# Fitting a nanobody to a DUF3630 family protein

A surface that mixes exposed aromatic rings with charged side chains poses a chemical problem: a binder must cover the rings without stranding the charges away from water. Our site, on a DUF3630 family protein from Chitinophagaceae, presents this mixture across strands and loops.

Target sequence: MNPTLRNHVGYNEAVLDDDASYEKFHRWADVIADKLKISFTKKLDDFEALYWDFIYKGTALTLSFNIFNGISVFPSLEEKSEHFENAAIAELVDALKDADPGEA

Starting nanobody: QVQLVESGGGLVQAGGSLRLSCAASGSISGLNLAGWYRQAPGKQRELVATIQSGGHTSYADSVKGRFTISRDNAKNTVYLQMNSLKPEDTAVYYCRHAILRGGYQTSYWGQGTQVTVSS

Here is the predicted structure of the unmutated complex.
Amino acid sequence: MNPTLRNHVGYNEAVLDDDASYEKFHRWADVIADKLKISFTKKLDDFEALYWDFIYKGTALTLSFNIFNGISVFPSLEEKSEHFENAAIAELVDALKDADPGEA
Amino acid sequence: QVQLVESGGGLVQAGGSLRLSCAASGSISGLNLAGWYRQAPGKQRELVATIQSGGHTSYADSVKGRFTISRDNAKNTVYLQMNSLKPEDTAVYYCRHAILRGGYQTSYWGQGTQVTVSS
């Protein structure tokens, strides 16, 4: 499945998988760390969800899994600098094109 | 160290609206995840909606399209706008915050606010 963009008021979201699990989240985390050459820094585990922060192209982003939305990436900051954050999301979508988180 | 105070609950007729508020005292700067759970009599507590510090939201299918979670960072307050209320929405609604501070996560519950929807 290729990442797609979902528009929100003030930011874009890169949707990685609509049908998600904790296992698929960890596989996507491995792919992202390897392909984008990043490390996850801040990790939240609550609300039956995972939110792991990282820096990509100088921008703070969050890899997210939750039981309602699936797996996606979005800007970590609520203050909207739409050009800067949205550009990083678009570059991430391009970098993950044809990515395969593997099969168990 | 953080205290959560819910307000806005009450009795309302089916089809009506209520707005719940969850005001946090203490520092909640930085990365956080906030949201609402609810518990009806004789049922397990269930997740209703979440909002992440960057604005990303999620909703249970049973409330999607009717409920909207939002936040005002200047007031350290999270809101749940509940429209088109149904009797099955009757429950005690609990605010919860998960706050990452100094590399350590701490989570807090509010005391709960009753929402009763009459037919």

All structures and outcomes here are computer predictions, not measurements. Numbering is sequential along each chain, not by an antibody scheme. Mutated residues belong to the nanobody, whose binding loops are CDR1 to CDR3, and the partners they touch belong to the target. Each mutant is compared with the working design, the best so far, which is kept unless a mutant improves on it.

## H56→F

In CDR2, H56 hydrogen-bonds to target E13 and rests against F74. Phenylalanine is expected to make little difference, and H56 stays. The new ring meets Y51, N69 and F74, which may offset losing both the E13 bond and one from binder T57 to N69.

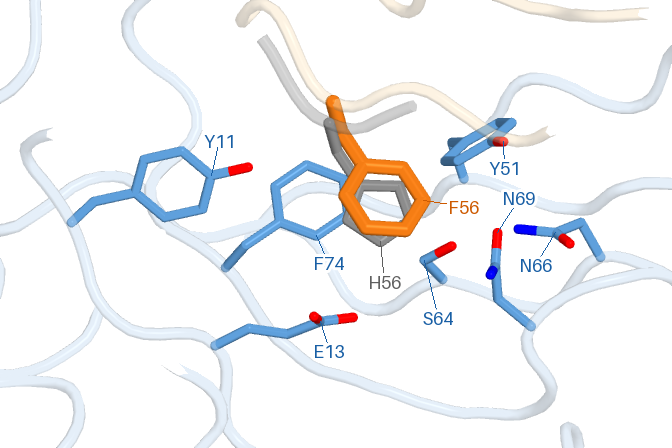
H56→F near target E13, Y51, N69 and F74, with the old side chain gray, the new one orange and target residues blue. Here and below, any dashes link polar atoms that lie close in one sampled model; a bond that most other predictions lack is treated as absent in the text.

## A34→F + G54→K

A34 in CDR1 grazes target F47, while G54 in CDR2 skims S76, L77 and E78. Together these mutations are expected to hurt badly. F34 still hardly reaches F47, and K54 lies against S76. These contacts do not explain so large a loss.

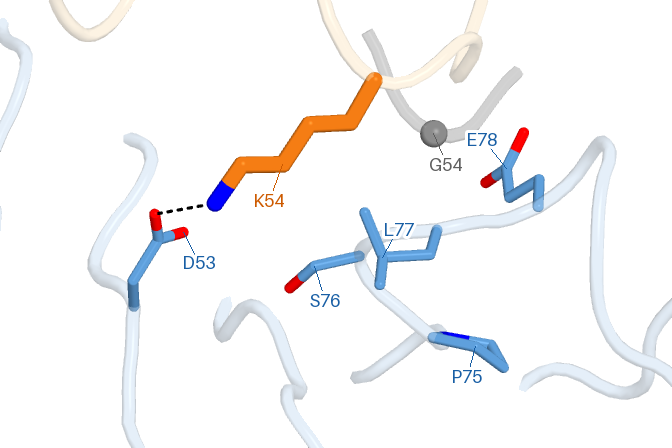
G54→K near target S76, L77 and E78.

## H56→F + S107→N

This mutant replaces H56, the partner of E13 and F74, along with CDR3's S107, which hydrogen-bonds to target D46. We expect it to hurt severely, and no reliable binding pose emerges. Since H56→F alone is neutral, the longer asparagine probably fits poorly beside D46.

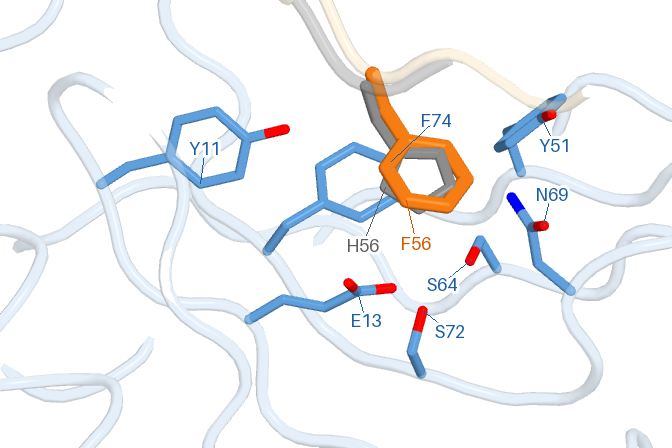
H56→F near target Y11, E13, Y51 and F74.

## L31→E + H56→I

L31 in CDR1 lies against target K42 and L44, and H56 contacts E13 and F74. Changing both is expected to hurt greatly, leaving the nanobody's placement uncertain. Glutamate may be repelled by nearby target acids, although its effect cannot be separated from isoleucine's.

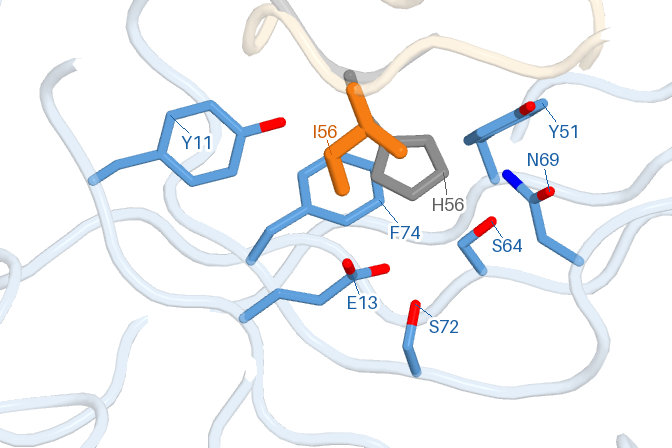
H56→I, overlaid on the earlier design's pose, near target E13, Y51 and F74.

## L33→F + S53→Q

CDR1's L33 nestles among target L44, F47 and Y51, while CDR2's S53 only brushes S76 and E78. The pair is expected to hurt sharply, and no convincing complex results. Both side chains grow, so crowding is plausible at either position.

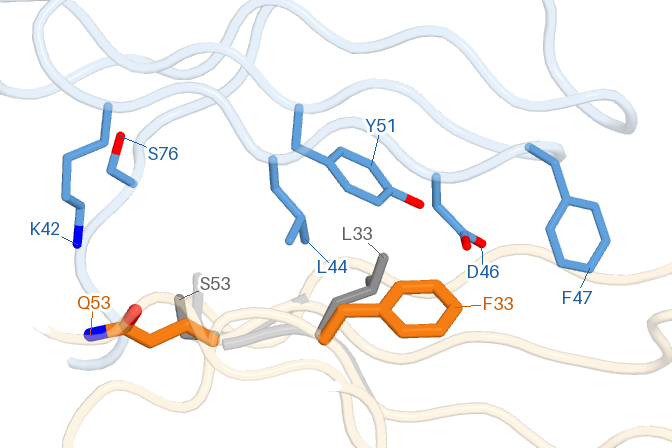
L33→F + S53→Q near target L44, F47, Y51 and S76.

## R96→F

R96 in CDR3 forms a salt bridge with target D46 and leans on F47. Phenylalanine here is expected to hurt a great deal. The binding pose becomes uncertain, probably because a rigid, neutral ring cannot replace arginine's pairing with the carboxylate.

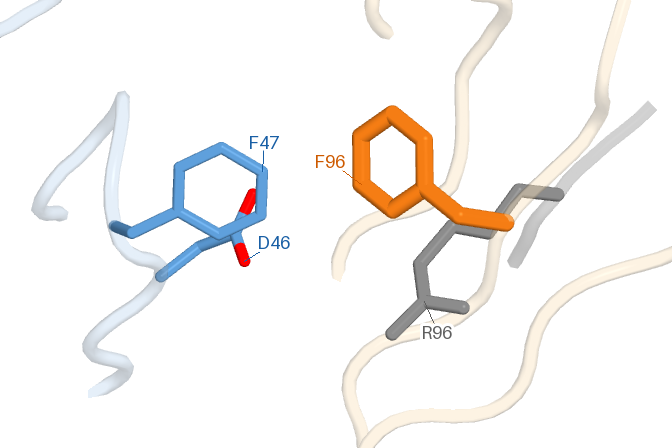
R96→F beside target D46 and F47.

## S58→Y

S58 in CDR2 sits against target F68. This single mutation is expected to hurt severely. With no dependable pose to inspect, we can only infer that tyrosine is too bulky for the space beside that target loop.

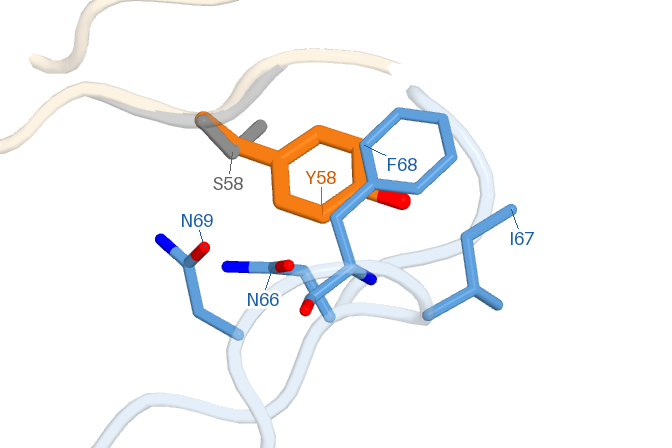
S58→Y, overlaid on the earlier design's pose, near target N66, I67, F68 and N69.

## L31→R + Q52→I

L31 touches target K42 and L44, and CDR2's Q52 touches Y51 and F74. These mutations are expected to help, and both enter the working design.

R31 keeps the K42 contact, forms a salt bridge with D53, and hydrogen-bonds to T62 and the backbone of S76. I52 settles against L44 and Y51, while binder T57 and S58 lose contacts with N69 and F68, respectively. Arginine plausibly satisfies polar groups that leucine cannot, and isoleucine suits its nonpolar neighbours, but neither mutation can be credited alone.

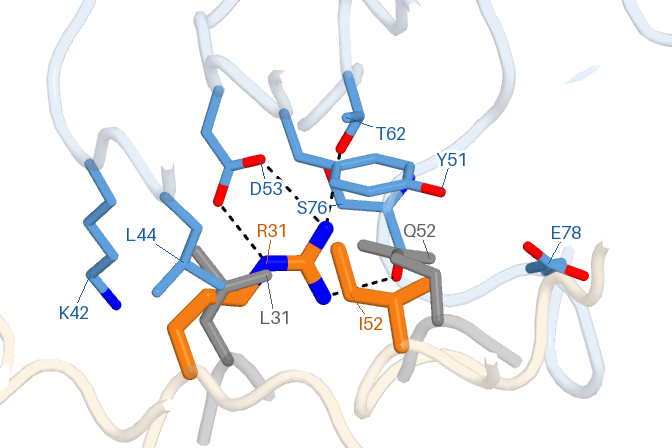
L31→R + Q52→I near target L44, Y51, D53, T62 and S76.

## R31→L + L33→Y

R31 engages target K42, D53, T62 and S76, while L33 now contacts D46, F47 and Y51. The combination is expected to hurt. L31 touches K42, L44 and D53 without polar bonds, and Y33 meets L44, D46, A49 and Y51 but leaves F47. Binder L47 and T50 also lose that ring, though binder W109 reaches it. Either the missing bonds or this rearrangement could be responsible.

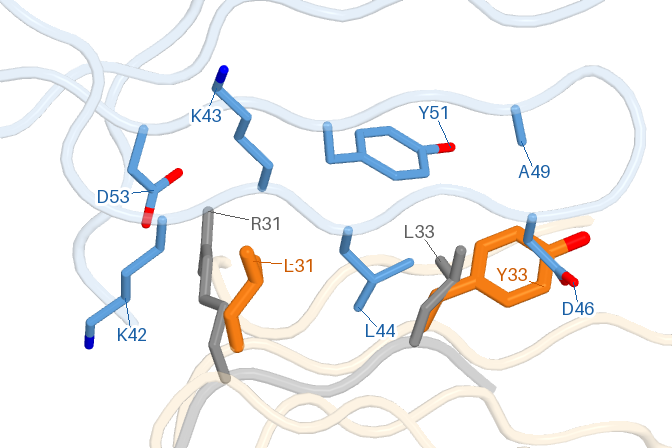
R31→L + L33→Y near target K42, L44, D46, Y51 and D53.

## H56→V

H56 now lies against target Y11, F74 and E78, hydrogen-bonding to E13 and, through its backbone, to E78. Valine is expected to help, and it is carried forward.

V56 gives up the E13 bond but keeps the other contacts. Elsewhere, binder R31 gains a salt bridge to E78, binder I52 reaches F74, and binder L47 reaches I67. A compact nonpolar side chain may let its neighbours settle closer than a ring does.

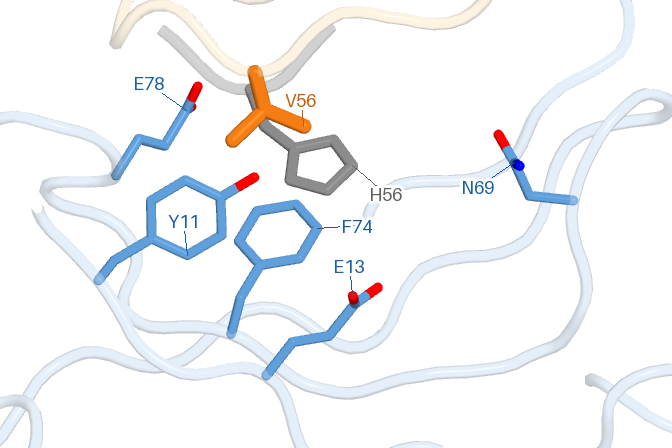
H56→V near target Y11, E13, F74 and E78.

## R31→G + G35→D

R31 pairs with target D53 and E78 and also contacts L44, T62 and S76. G35, also in CDR1, scarcely reaches F47. We expect this mutant to hurt greatly, and it finds no trustworthy pose. Glycine removes arginine's whole network, while aspartate may bury a charge near F47; either could suffice.

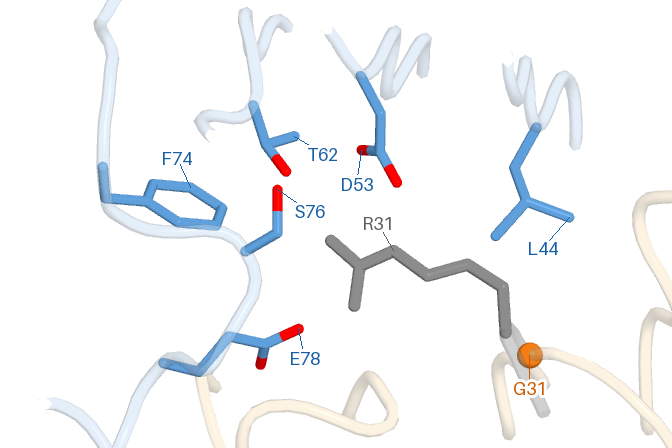
R31→G, overlaid on the earlier design's pose, near target D53, T62, S76 and E78.

## Y59→L + Q105→K

Y59 in CDR2 grazes target F68. Q105 in CDR3 rests on L44 and hydrogen-bonds to D46 and the backbone of D45. Replacing both is expected to hurt. K105 makes salt bridges with D45 and D46, L59 remains marginal, and binder R31 loses L44. The contacts offer no clear explanation, but added salt bridges evidently do not guarantee a better prediction.

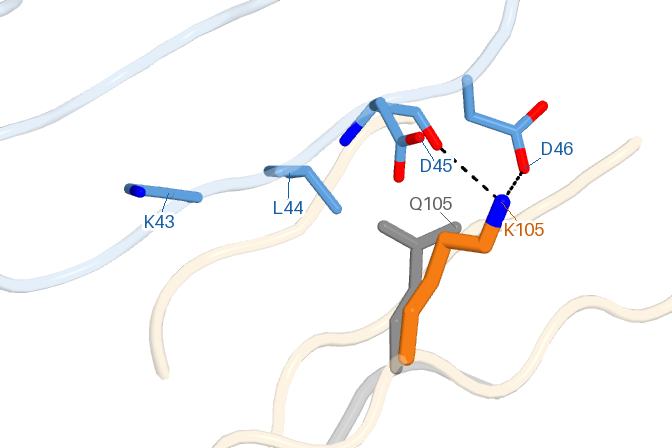
Q105→K near target L44, D45 and D46.

## G55→Y + R96→M

The backbone of CDR2's G55 hydrogen-bonds to target E78, and R96 holds D46 and F47. These mutations are expected to hurt badly. Y55 trades the E78 bond for contact with Y11, M96 has no stable partner, and binder L47 and T50 lose F47. Removing the positive charge is a likely cause, consistent with R96→F, though losing glycine's flexibility may contribute.

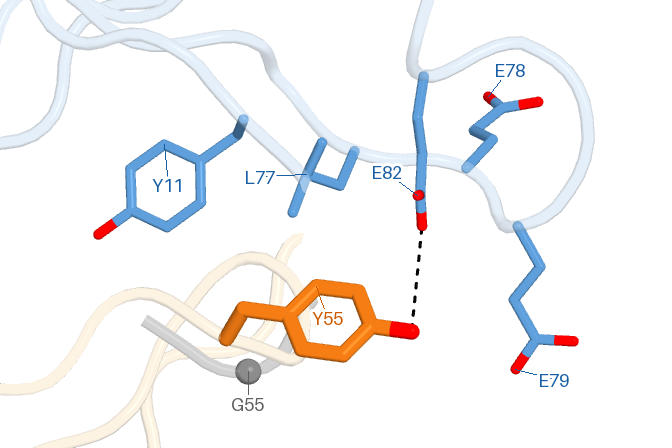
G55→Y near target Y11, E78 and E79.

## T50→V + R96→H

T50 in CDR2 and R96 both touch target F47, and R96 also pairs with D46. The double mutation is expected to hurt severely, with no well-defined complex. Histidine, shorter and mostly neutral, probably cannot sustain the salt bridge. Valine's share is unknown.

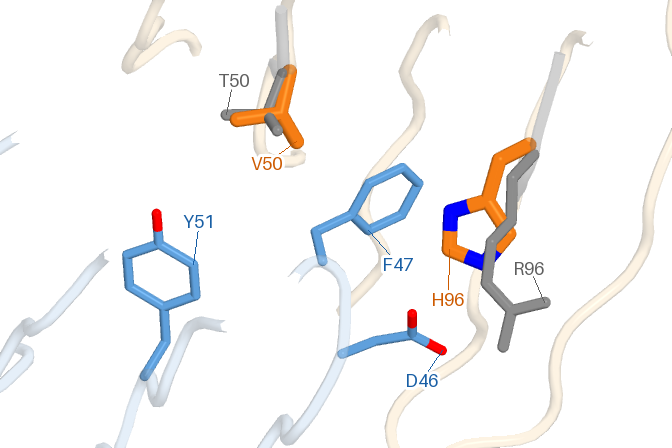
T50→V + R96→H, overlaid on the earlier design's pose, near target D46, F47 and Y51.

## V56→T + L100→A

V56 fits against target Y11, F74 and E78, while CDR3's L100 lies along K42. This pair is expected to hurt by a wide margin. T56 adds a hydrogen bond to E78 but loses valine's packing, and A100 touches L44 instead of K42. Binder R31 loses L44, S76 and E78. Both mutations reduce nonpolar surface, which may loosen the wider interface.

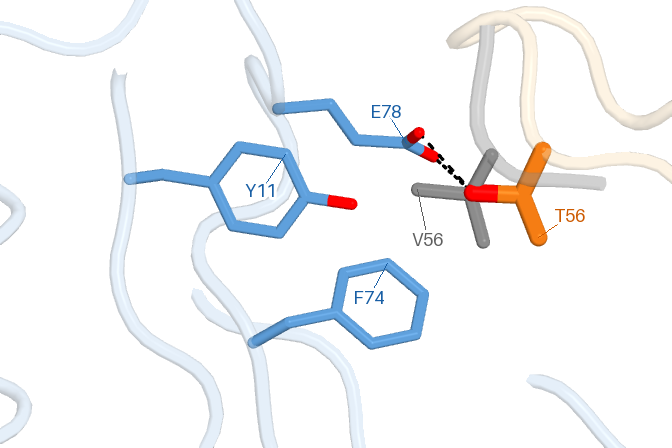
V56→T beside target Y11, F74 and E78.

## V56→R

Here only V56, the neighbour of Y11, F74 and E78, changes. Arginine is expected to hurt. It gains a salt bridge with E13 and a hydrogen bond to Y11, but approaches the like charge of target R6. Binder R31 loses its bonds to S76 and E78, and binder L33 loses F47. Repulsion and displaced neighbours probably outweigh the gains.

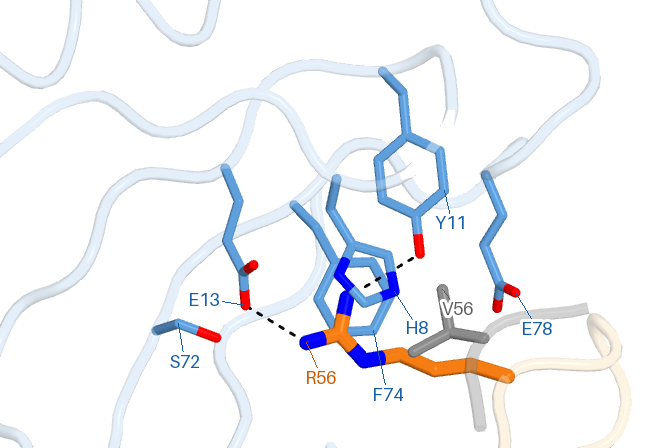
V56→R near target Y11, E13, F74 and E78.

## L100→P

L100 contacts target K42. Putting proline in its place is expected to hurt. P100 touches L44 instead, while binder R31 loses L44 and binder L47 loses I67. As with alanine, the side chain may be too short to reach K42, and proline may also constrain CDR3.

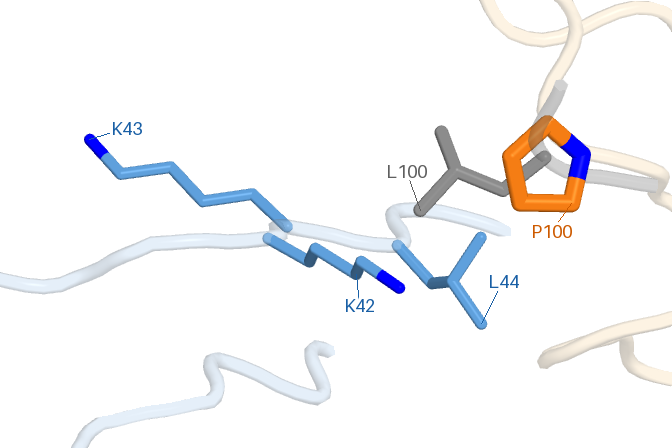
L100→P near target K42, K43 and L44.

## L31→R + Q52→I + H56→V

The best design overall carries these three mutations. It is predicted to bind better than the starting nanobody, with a confidently modelled interface.

Final sequence: QVQLVESGGGLVQAGGSLRLSCAASGSISGRNLAGWYRQAPGKQRELVATIISGGVTSYADSVKGRFTISRDNAKNTVYLQMNSLKPEDTAVYYCRHAILRGGYQTSYWGQGTQVTVSS

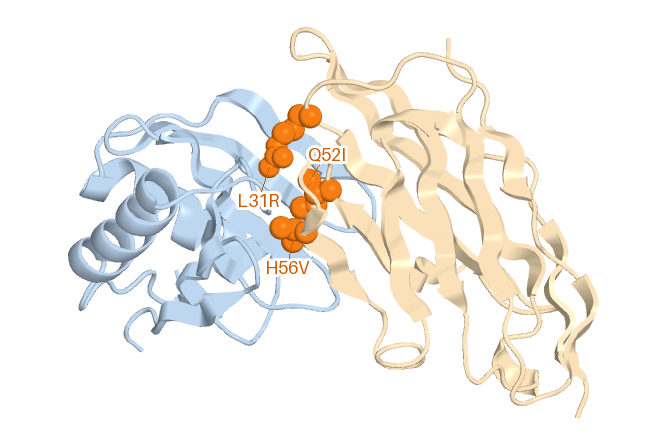
The final complex, with the target pale blue, the binder pale orange and the side chains changed from the start as orange spheres.

The predictions favor a nonpolar centre flanked by two binder arginines: R31 reaches target D53 and E78, and R96 pairs with D46, supported by hydrogen bonds from binder Q105 and S107. Binder L33, Y37, L47 and T50 surround target F47. Aliphatic side chains at binder positions 52 and 56 cover target Y51, F74 and Y11, with compact valine preferred at 56, while leucine at 100 reaches K42. Binder G54 and G55 offer backbone hydrogen bonds to E78.

Single mutations argue against phenylalanine at binder position 96, tyrosine at 58, arginine at 56 and proline at 100. Paired mutations suggest, less directly, avoiding acids at 31 and 35, aromatic rings at 33 and asparagine at 107. A new salt bridge is best judged together with the contacts it displaces.